# Worked Example: Fitting a Nanobody to a Ubiquitin-like Domain

The target is a ubiquitin-like domain-containing protein from a Gemmatimonadaceae bacterium; the binder is a nanobody. Every structure and every binding outcome here is computed, not measured in the laboratory.

Target sequence: MPPFVTQLRTPAEAISLAPDGAQAITIRVQMLEAWDAVKVIAEPGTIVARVKAAALAVLAPDIPQPADVVTKLGGFEIRDESKSLAAAGVKDGSTLLLHVRRRQPLK

Starting binder sequence: QVQLQESGGGLVQAGGSLRLSCAASGRDSNLLVMGWFRQAPGKEREFVTAILGPNVVLNYADSVKGRFTISRDNAKNTAYLQMNSLKPEDTAVYYCAGGRLVTGMSPSSYDYWGQGTQVTVSS

Predicted structure:
Amino acid sequence: MPPFVTQLRTPAEAISLAPDGAQAITIRVQMLEAWDAVKVIAEPGTIVARVKAAALAVLAPDIPQPADVVTKLGGFEIRDESKSLAAAGVKDGSTLLLHVRRRQPLK
Amino acid sequence: QVQLQESGGGLVQAGGSLRLSCAASGRDSNLLVMGWFRQAPGKEREFVTAILGPNVVLNYADSVKGRFTISRDNAKNTAYLQMNSLKPEDTAVYYCAGGRLVTGMSPSSYDYWGQGTQVTVSS
């Protein structure tokens, strides 16, 4: 049976933040507002903020306030994005969910 | 079609600095990734650094970390490589590369290439 992944875009290649040959993990980063995902390959010592920034450059390059984007692992916000992937509990095959923090418009 | 044009190469003494520029022009020249490779005589082209979008550095080669800085001015469609504390080992032709797909540090990941600019560092 062919897969039915045609409902969601799957990138042809991943973003690599790791040197060739480095021990790296593959993270799926999904952004709710983009209805899309990208894979990021990074060393476990890479900070969450860097993975988020790389994914946003692909998924939402025009986003006006990247600081408004929340990063979640397993349904829980990673509040300190300066933590390494390892320190935040991100493992090979993990999915990070990005979505824009809900705010009231200023008037 | 995107065209990449490097500038800023030349001869410099060891310990000196140079700033390379790479201007992108042509239809759809707002590239997702821009980067720098270099090739010394008799060696394979090697990754130096690349920048994704306006400010996300993908990596620096270990040999240039702390000495080279990539930046990008999206309004000018131009990437820059600031090269400080230059060493004779940095002597090479420096190539600007650009791509539309999100990829890493392999030359095959880049769709567009400049003609290169010679950097020569004398002792």

Numbering runs sequentially along each chain, so binder numbers may differ from standard antibody schemes.

The starting design sits across a target strand (E13 to S16), the loop after it (L17 to D20) and a helix (R50 to V58). In the binder's CDR2, L52 rests on target I15, A54 and A57, while V56 covers A53 and A54. The backbones of V57 and L58 hydrogen-bond to target R50. In CDR3, M105 lies against A18 and P19.

Each mutant below is built on the running best and replaces it only if predicted to bind better.

## 1. L101K, T103M, S106R

Together, L101K, T103M and S106R are expected to improve binding, so this mutant becomes the running best. All three mutations lie in CDR3. Position 103, which only grazed target A14, now packs against E13 and pairs with S16 backbone to backbone. R106 forms a salt bridge with D20, which S106 did not contact; K101 merely brushes A12. The new pairing of opposite charges probably helps, though the three mutations are not separated.

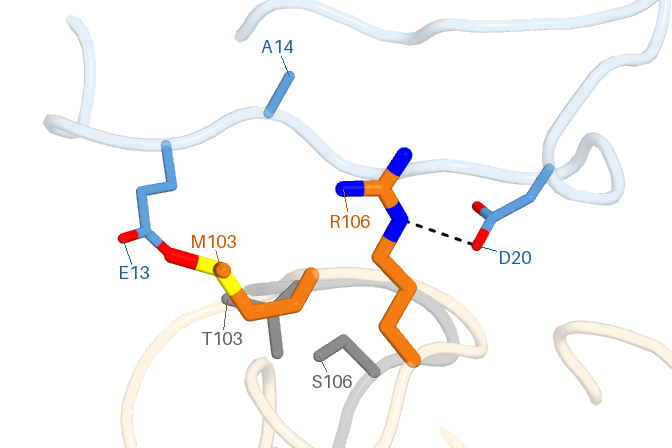
Close-up of T103M and S106R, with old side chains in gray, new ones in orange and target residues E13, A14 and D20 in blue. Only one of the repeated predictions is pictured each time, with dashes for its possible hydrogen bonds; the description keeps to bonds found in a majority of the models.

## 2. L52E, N59S, G104T

The L52E, N59S, G104T variant: a predicted drop, binding the target far worse. The running best stays. There, L52 packs on target I15, A54, A57 and V58, while N59 and G104 make only light contacts. With the mutations, the model finds no placement it can trust, so new contacts cannot be read. A charged glutamate is probably a poor match for the greasy surface under L52.

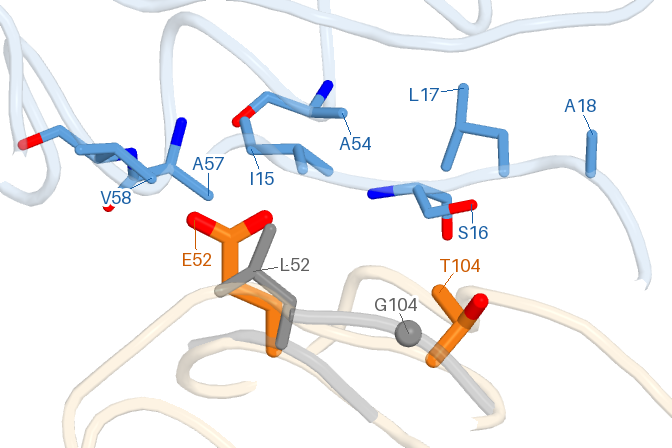
Close-up of L52E and G104T, laid onto the earlier design's pose, with target residues I15, S16, L17, A18, A54, A57 and V58.

## 3. L52F, L58D

The pair L52F and L58D likely disfavors complex formation, and by a large margin; the running best is unchanged. L52 covers I15 and the helix residues A54, A57 and V58, while L58 holds R50 through its backbone. No reliable pose emerges for the mutant. Phenylalanine keeps position 52 greasy but is bulkier, and may not fit where leucine does. L58D changes at the same time, so the blame cannot be assigned.

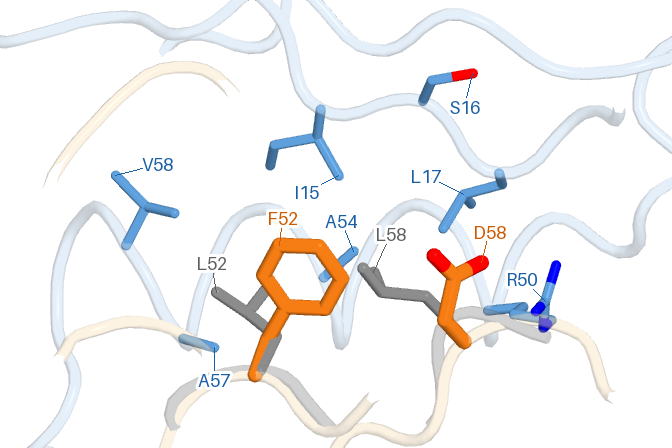
Close-up of L52F and L58D, laid onto the earlier design's pose, with target residues I15, S16, L17, R50, A54, A57 and V58.

## 4. V57L, L58Y

Introduced into the binder, V57L and L58Y give a predicted affinity that is severely compromised, and the running best stays. Both residues reach target R50 through their backbones, which a side-chain swap does not directly remove. The mutant's placement is too uncertain to show whether those bonds survive. The added bulk may disturb this stretch of CDR2, but the contacts do not settle it.

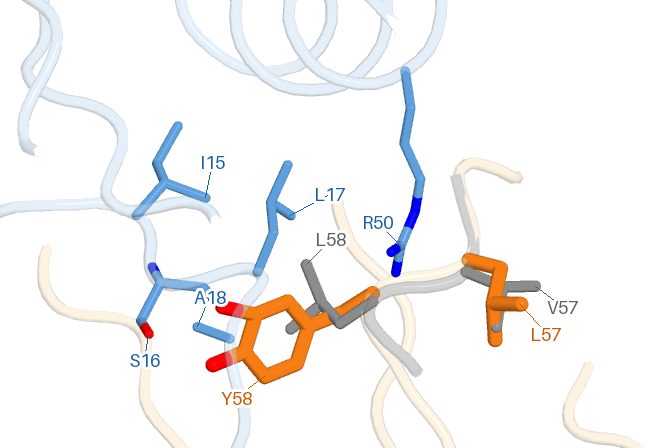
Close-up of V57L and L58Y, with target residues I15, S16, L17, A18 and R50.

## 5. L52F, L58T, K101Y

L52F, L58T and K101Y are expected to weaken binding greatly; the running best holds. Phenylalanine again replaces the leucine that packs on I15, A54, A57 and V58. L58 loses its greasy side chain for a smaller, polar one, and K101 had only a faint contact with A12 to lose. The mutant has no dependable pose. Excess bulk at position 52 remains a plausible cause, not an isolated one.

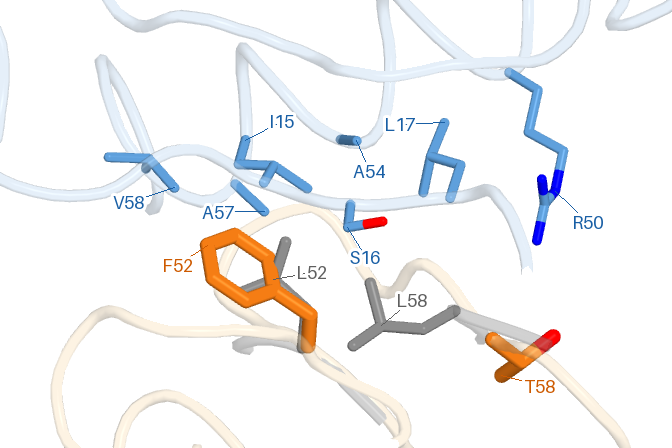
Close-up of L52F and L58T, laid onto the earlier design's pose, with target residues I15, S16, L17, R50, A54, A57 and V58.

## 6. L52M, V56M, L58R

The L52M, V56M, L58R variant: a predicted drop, binding the target far worse, so the running best remains. Three CDR2 positions change at once: L52 on I15 and the helix, V56 on A53 and A54, and L58 at R50. The modelled complex is again too uncertain to interpret. Arginine at 58 would place a positive charge near the target's own R50, a likely source of repulsion. Methionine is a milder change, but its effect is not tested alone.

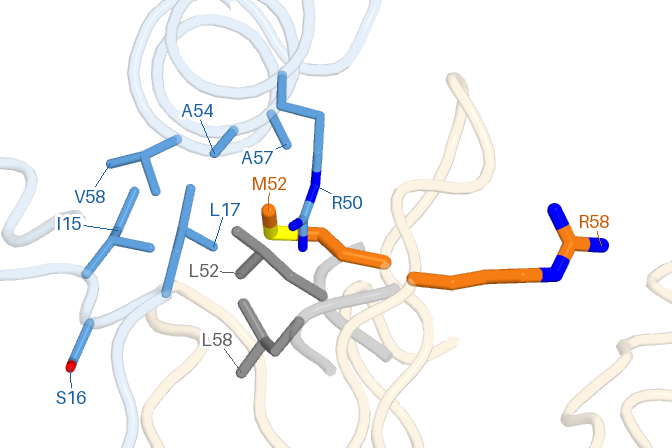
Close-up of L52M and L58R, with target residues I15, S16, L17, R50, A54, A57 and V58.

## 7. V102S, M103F, R106S

V102S, M103F and R106S together likely disfavor complex formation, strongly so, and the running best is kept. Before the change, V102 packs on I15 and V58, M103 packs on E13 and pairs with the S16 backbone, and R106 bridges to D20. No trustworthy pose replaces this arrangement. Serine carries no charge, so it cannot rebuild the salt bridge with D20; the other two mutations may contribute as well.

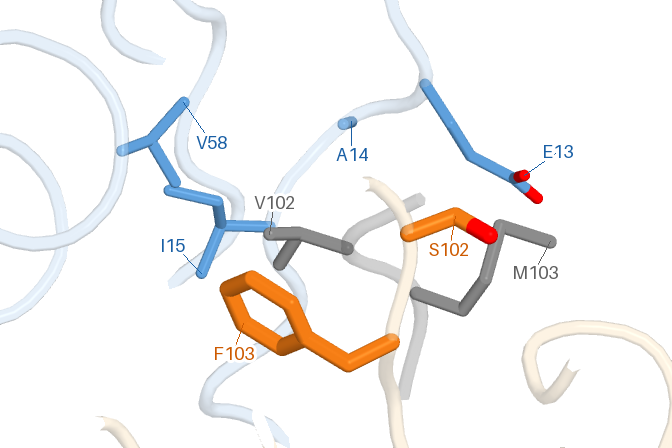
Close-up of V102S and M103F, with target residues E13, A14, I15 and V58.

## 8. L58F, R106D

Introduced into the binder, L58F and R106D give a predicted affinity that is badly compromised. The running best stays. L58 contributes a backbone hydrogen bond to R50, and R106 a salt bridge to D20. The mutant yields no pose worth reading in detail. Aspartate at 106 would face target D20 with a like charge, which probably repels, although L58F is changed too.

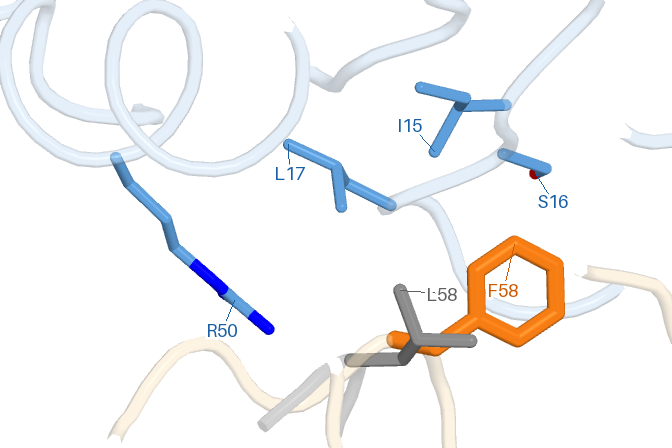
Close-up of L58F, with target residues I15, S16, L17 and R50.

## 9. L32R, V102L

L32R and V102L are expected to improve binding, and this mutant becomes the running best. In CDR1, L32 only skimmed A57 and V58. R32 forms a salt bridge with E13, packs on V58 and hydrogen-bonds to its backbone through the side chain. At 102 the packing on I15 and V58 gives way to a light touch on A14. Elsewhere, K101 and M103 gain backbone pairing with A14, and V56 reaches A57. The new charge pairing with E13 is the likeliest benefit.

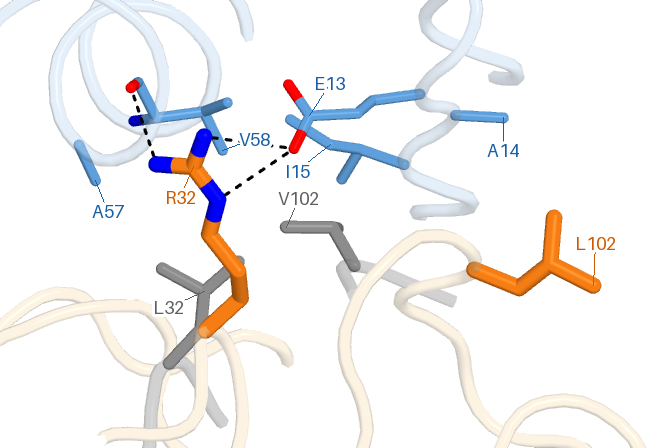
Close-up of L32R and V102L, with target residues E13, A14, I15, A57 and V58.

## 10. R32K, G104S

The R32K, G104S variant: a predicted drop, binding the target far worse; the running best stays. K32 keeps the positive charge but makes no lasting contact, losing both E13 and V58. S104 also loses the slight contact G104 had with S16. L102 now packs on E13, I15 and V58, yet the backbone pairing of K101 and M103 with A14 disappears. Charge alone apparently does not suffice at position 32, though G104S may share the effect.

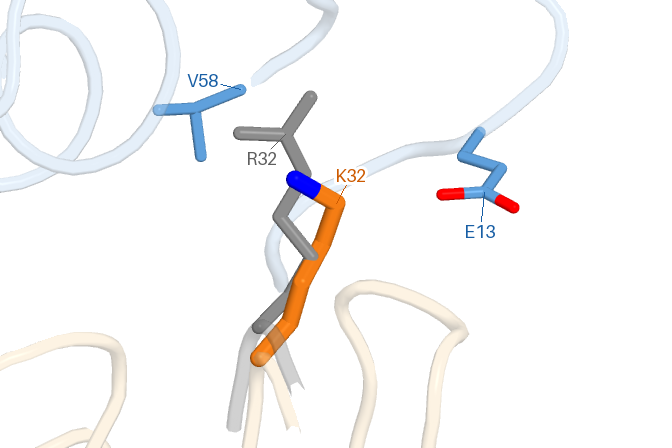
Close-up of R32K, with target residues E13 and V58.

## 11. R32W, L52K

R32W with L52K likely disfavors complex formation by a wide margin, leaving the running best in place. R32 links to E13 and V58, and L52 packs on I15 and A54. The mutant has no pose firm enough to compare. Tryptophan is large but uncharged, so it cannot replace the salt bridge to E13. L52K, which puts a charge on a greasy patch, may also contribute.

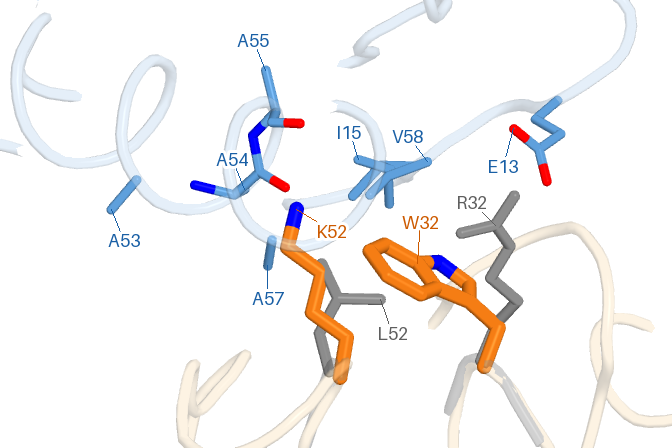
Close-up of R32W and L52K, laid onto the earlier design's pose, with target residues E13, I15, A53, A54, A55, A57 and V58.

## 12. R32I, G104Q

Introduced into the binder, R32I and G104Q give a predicted affinity that is severely compromised, so the running best stands. I32 still packs on V58, but its contact with E13 is gone. Q104 shifts from S16 to a faint touch on A14, and the whole pose moves. L102 gains packing on E13 and V58, while the A14 backbone pairing is lost. Greasy contact with V58 seems a poor substitute for arginine's charge.

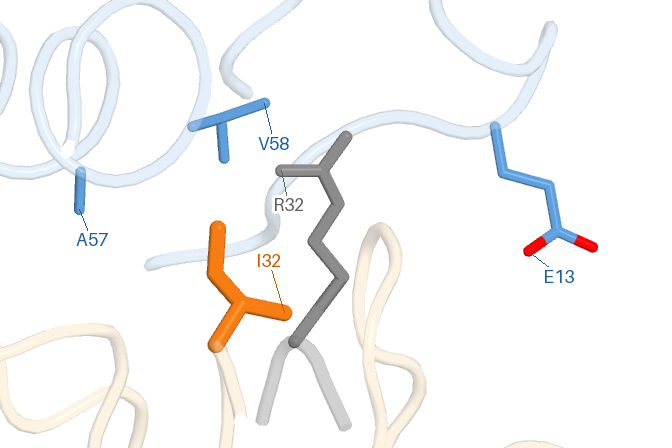
Close-up of R32I, with target residues E13, A57 and V58.

## 13. R32Q, L102I

R32Q and L102I are expected to weaken binding, clearly though less drastically than the preceding mutant; the running best remains. Q32 makes only slight contact with A12 and V58. I102 touches A14 as lightly as L102 did. Glutamine is polar but uncharged, so the loss of the salt bridge with E13 is the probable reason.

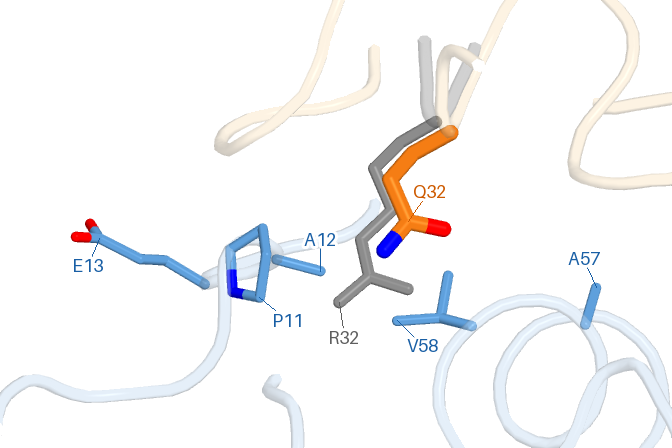
Close-up of R32Q, with target residues P11, A12, E13, A57 and V58.

## 14. L52F, V57A, N59D

The L52F, V57A, N59D variant: a predicted drop, binding the target far worse, and the running best is retained. L52 packs on I15 and A54; V57 and N59 lie lightly against R50, with N59 also near L17. The model cannot place the mutant with confidence. The larger phenylalanine may again be hard to accommodate, but three simultaneous mutations leave the cause open.

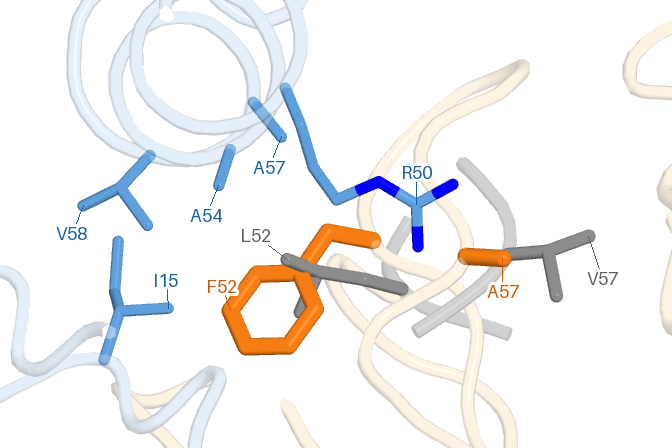
Close-up of L52F and V57A, with target residues I15, R50, A54, A57 and V58.

## 15. R32F, G104S

R32F and G104S likely disfavor complex formation, again by a large margin. The running best keeps R32, with its links to E13 and V58, and G104, which lightly meets S16. No credible pose is available for the mutant. Phenylalanine is greasy and aromatic but cannot offer the charge that E13 appears to want.

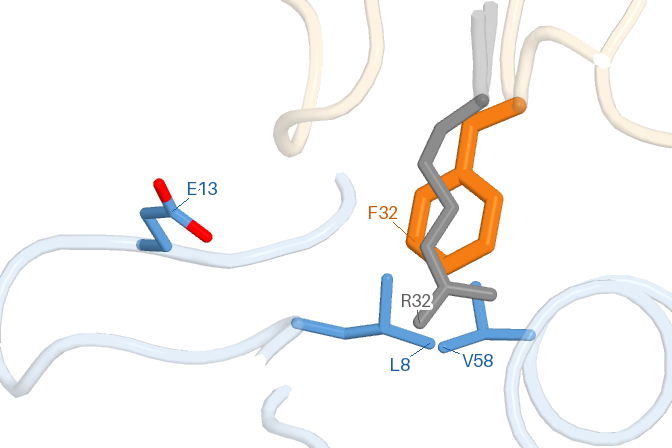
Close-up of R32F, with target residues L8, E13 and V58.

## 16. R32L, G104S, R106K

Introduced into the binder, R32L, G104S and R106K give a predicted affinity that is greatly compromised; the running best stays. L32 only skims A57 and V58, and S104 moves from S16 to a slight touch on E13. K106 loses D20 despite retaining a positive charge. M103 no longer packs on I15, and the K101 pairing with A14 goes too. Losing both salt bridges is a reasonable explanation.

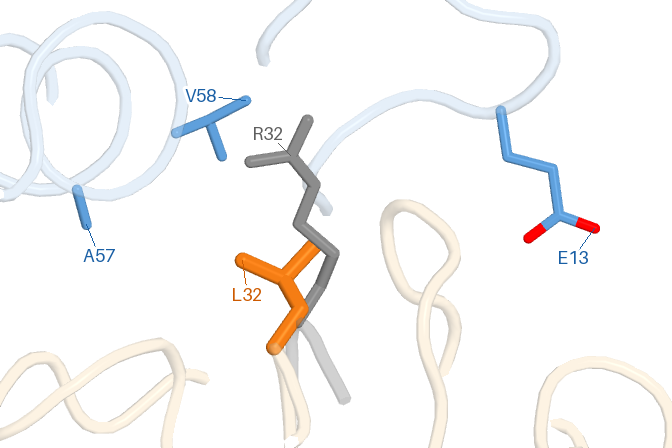
Close-up of R32L, with target residues E13, A57 and V58.

## 17. N59K, G104L

N59K and G104L are expected to weaken binding severely, so the running best is unchanged. N59 makes slight contact with L17 and R50, and G104 with S16. The mutant's pose is unreliable, so their fate is unknown. Leucine adds considerable bulk where glycine has no side chain, which may crowd the loop near S16.

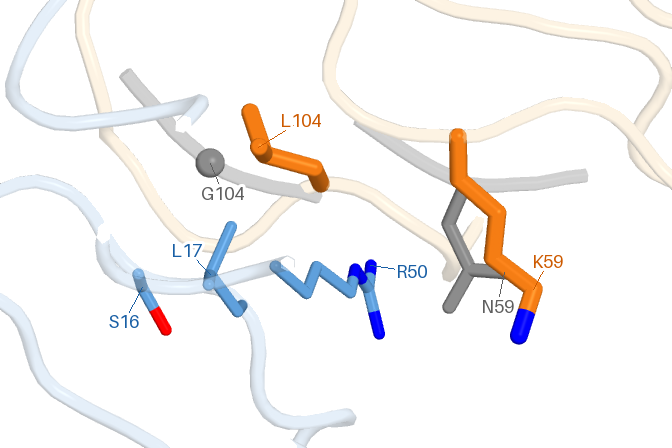
Close-up of N59K and G104L, with target residues S16, L17 and R50.

## 18. L102E, G104S

The L102E, G104S variant: a predicted keeper, binding the target better, and the new running best. The contacts do not explain why. E102 touches A14 as lightly as L102 did, S104 still just meets S16, and M105 even loses its packing on L17. G104S appeared earlier only beside changes to R32; with R32 intact, it is at least compatible with a gain.

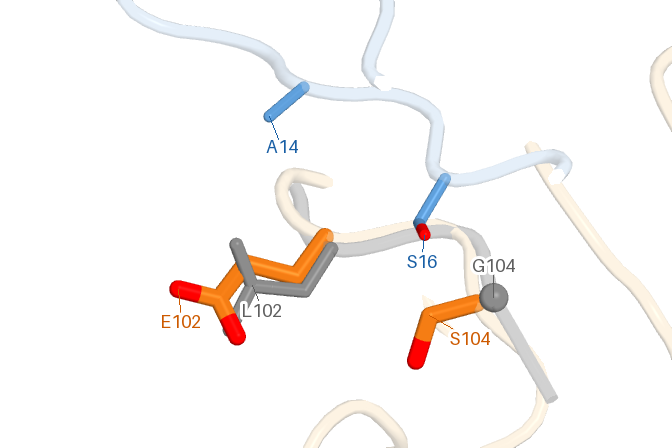
Close-up of L102E and G104S, with target residues A14 and S16.

## 19. V56I, N59M, S104I

V56I, N59M and S104I together likely disfavor complex formation, strongly, and the running best stays. V56 packs on A53 and A57, N59 grazes R50, and S104 grazes S16. The mutant has no settled pose. Isoleucine is bulkier than serine and cannot offer its polarity beside S16, a possible problem, but the three mutations are not separated.

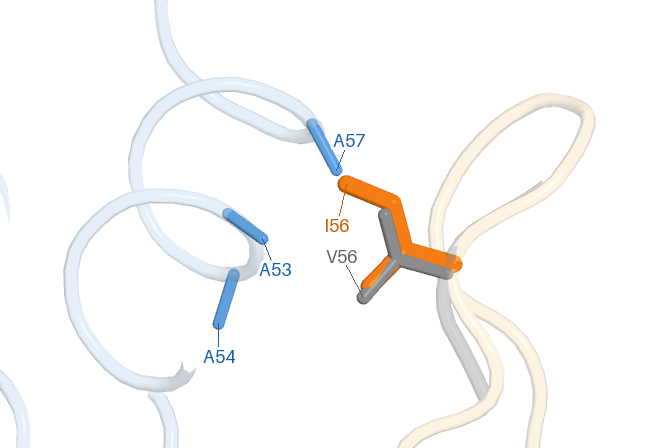
Close-up of V56I, laid onto the earlier design's pose, with target residues A53, A54 and A57.

## The final design

The overall best is mutant 18, which carries L32R, L101K, V102E, T103M, G104S and S106R relative to the start. It is predicted to bind far better than the starting design, with moderate confidence in its modelled interface.

Final binder sequence: QVQLQESGGGLVQAGGSLRLSCAASGRDSNLRVMGWFRQAPGKEREFVTAILGPNVVLNYADSVKGRFTISRDNAKNTAYLQMNSLKPEDTAVYYCAGGRKEMSMRPSSYDYWGQGTQVTVSS

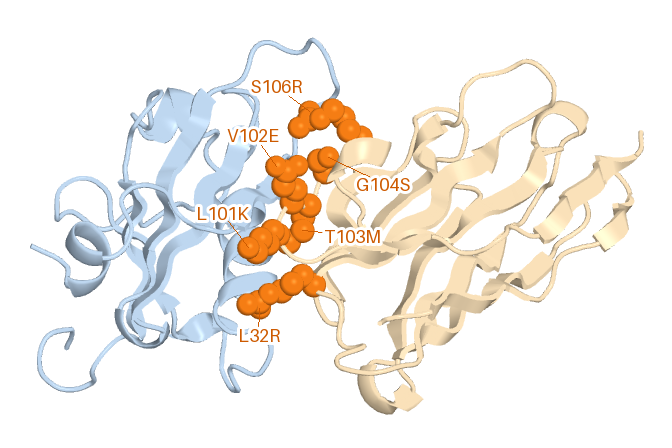
The whole final complex, with the target in pale blue, the binder in pale orange and the side chains that differ from the start as orange spheres.

## What this target wants from a binder

The predictions favor two positive anchors. Arginine at binder position 32 meets target E13 and V58; lysine, glutamine, tryptophan, phenylalanine, isoleucine and leucine all fare worse there, always alongside another mutation. Arginine at 106 meets D20; serine, aspartate and lysine appear only in losing combinations.

Between these anchors, the surface favors compact, greasy side chains. L52 packs on I15 and A54, and V56 on A53 and A57. Every group that replaces L52 loses, so charge and aromatic bulk are best avoided there, while methionine remains unproven. M103 packs on I15 and V58 and pairs with the backbones of A14 and S16; M105 covers A18 and P19.

V57 and L58 hold R50 through their backbones, and no group altering either one wins. Keeping them is the cautious choice, as is keeping N59, though its contacts are slight. Position 104 seems to prefer something small: glycine and serine both occur in winning designs, while threonine, glutamine, leucine and isoleucine appear only in losing groups. Position 102 is more permissive, having held valine, leucine and glutamate in successive best designs. Because mutations were always combined, single changes at these positions would be the natural next test.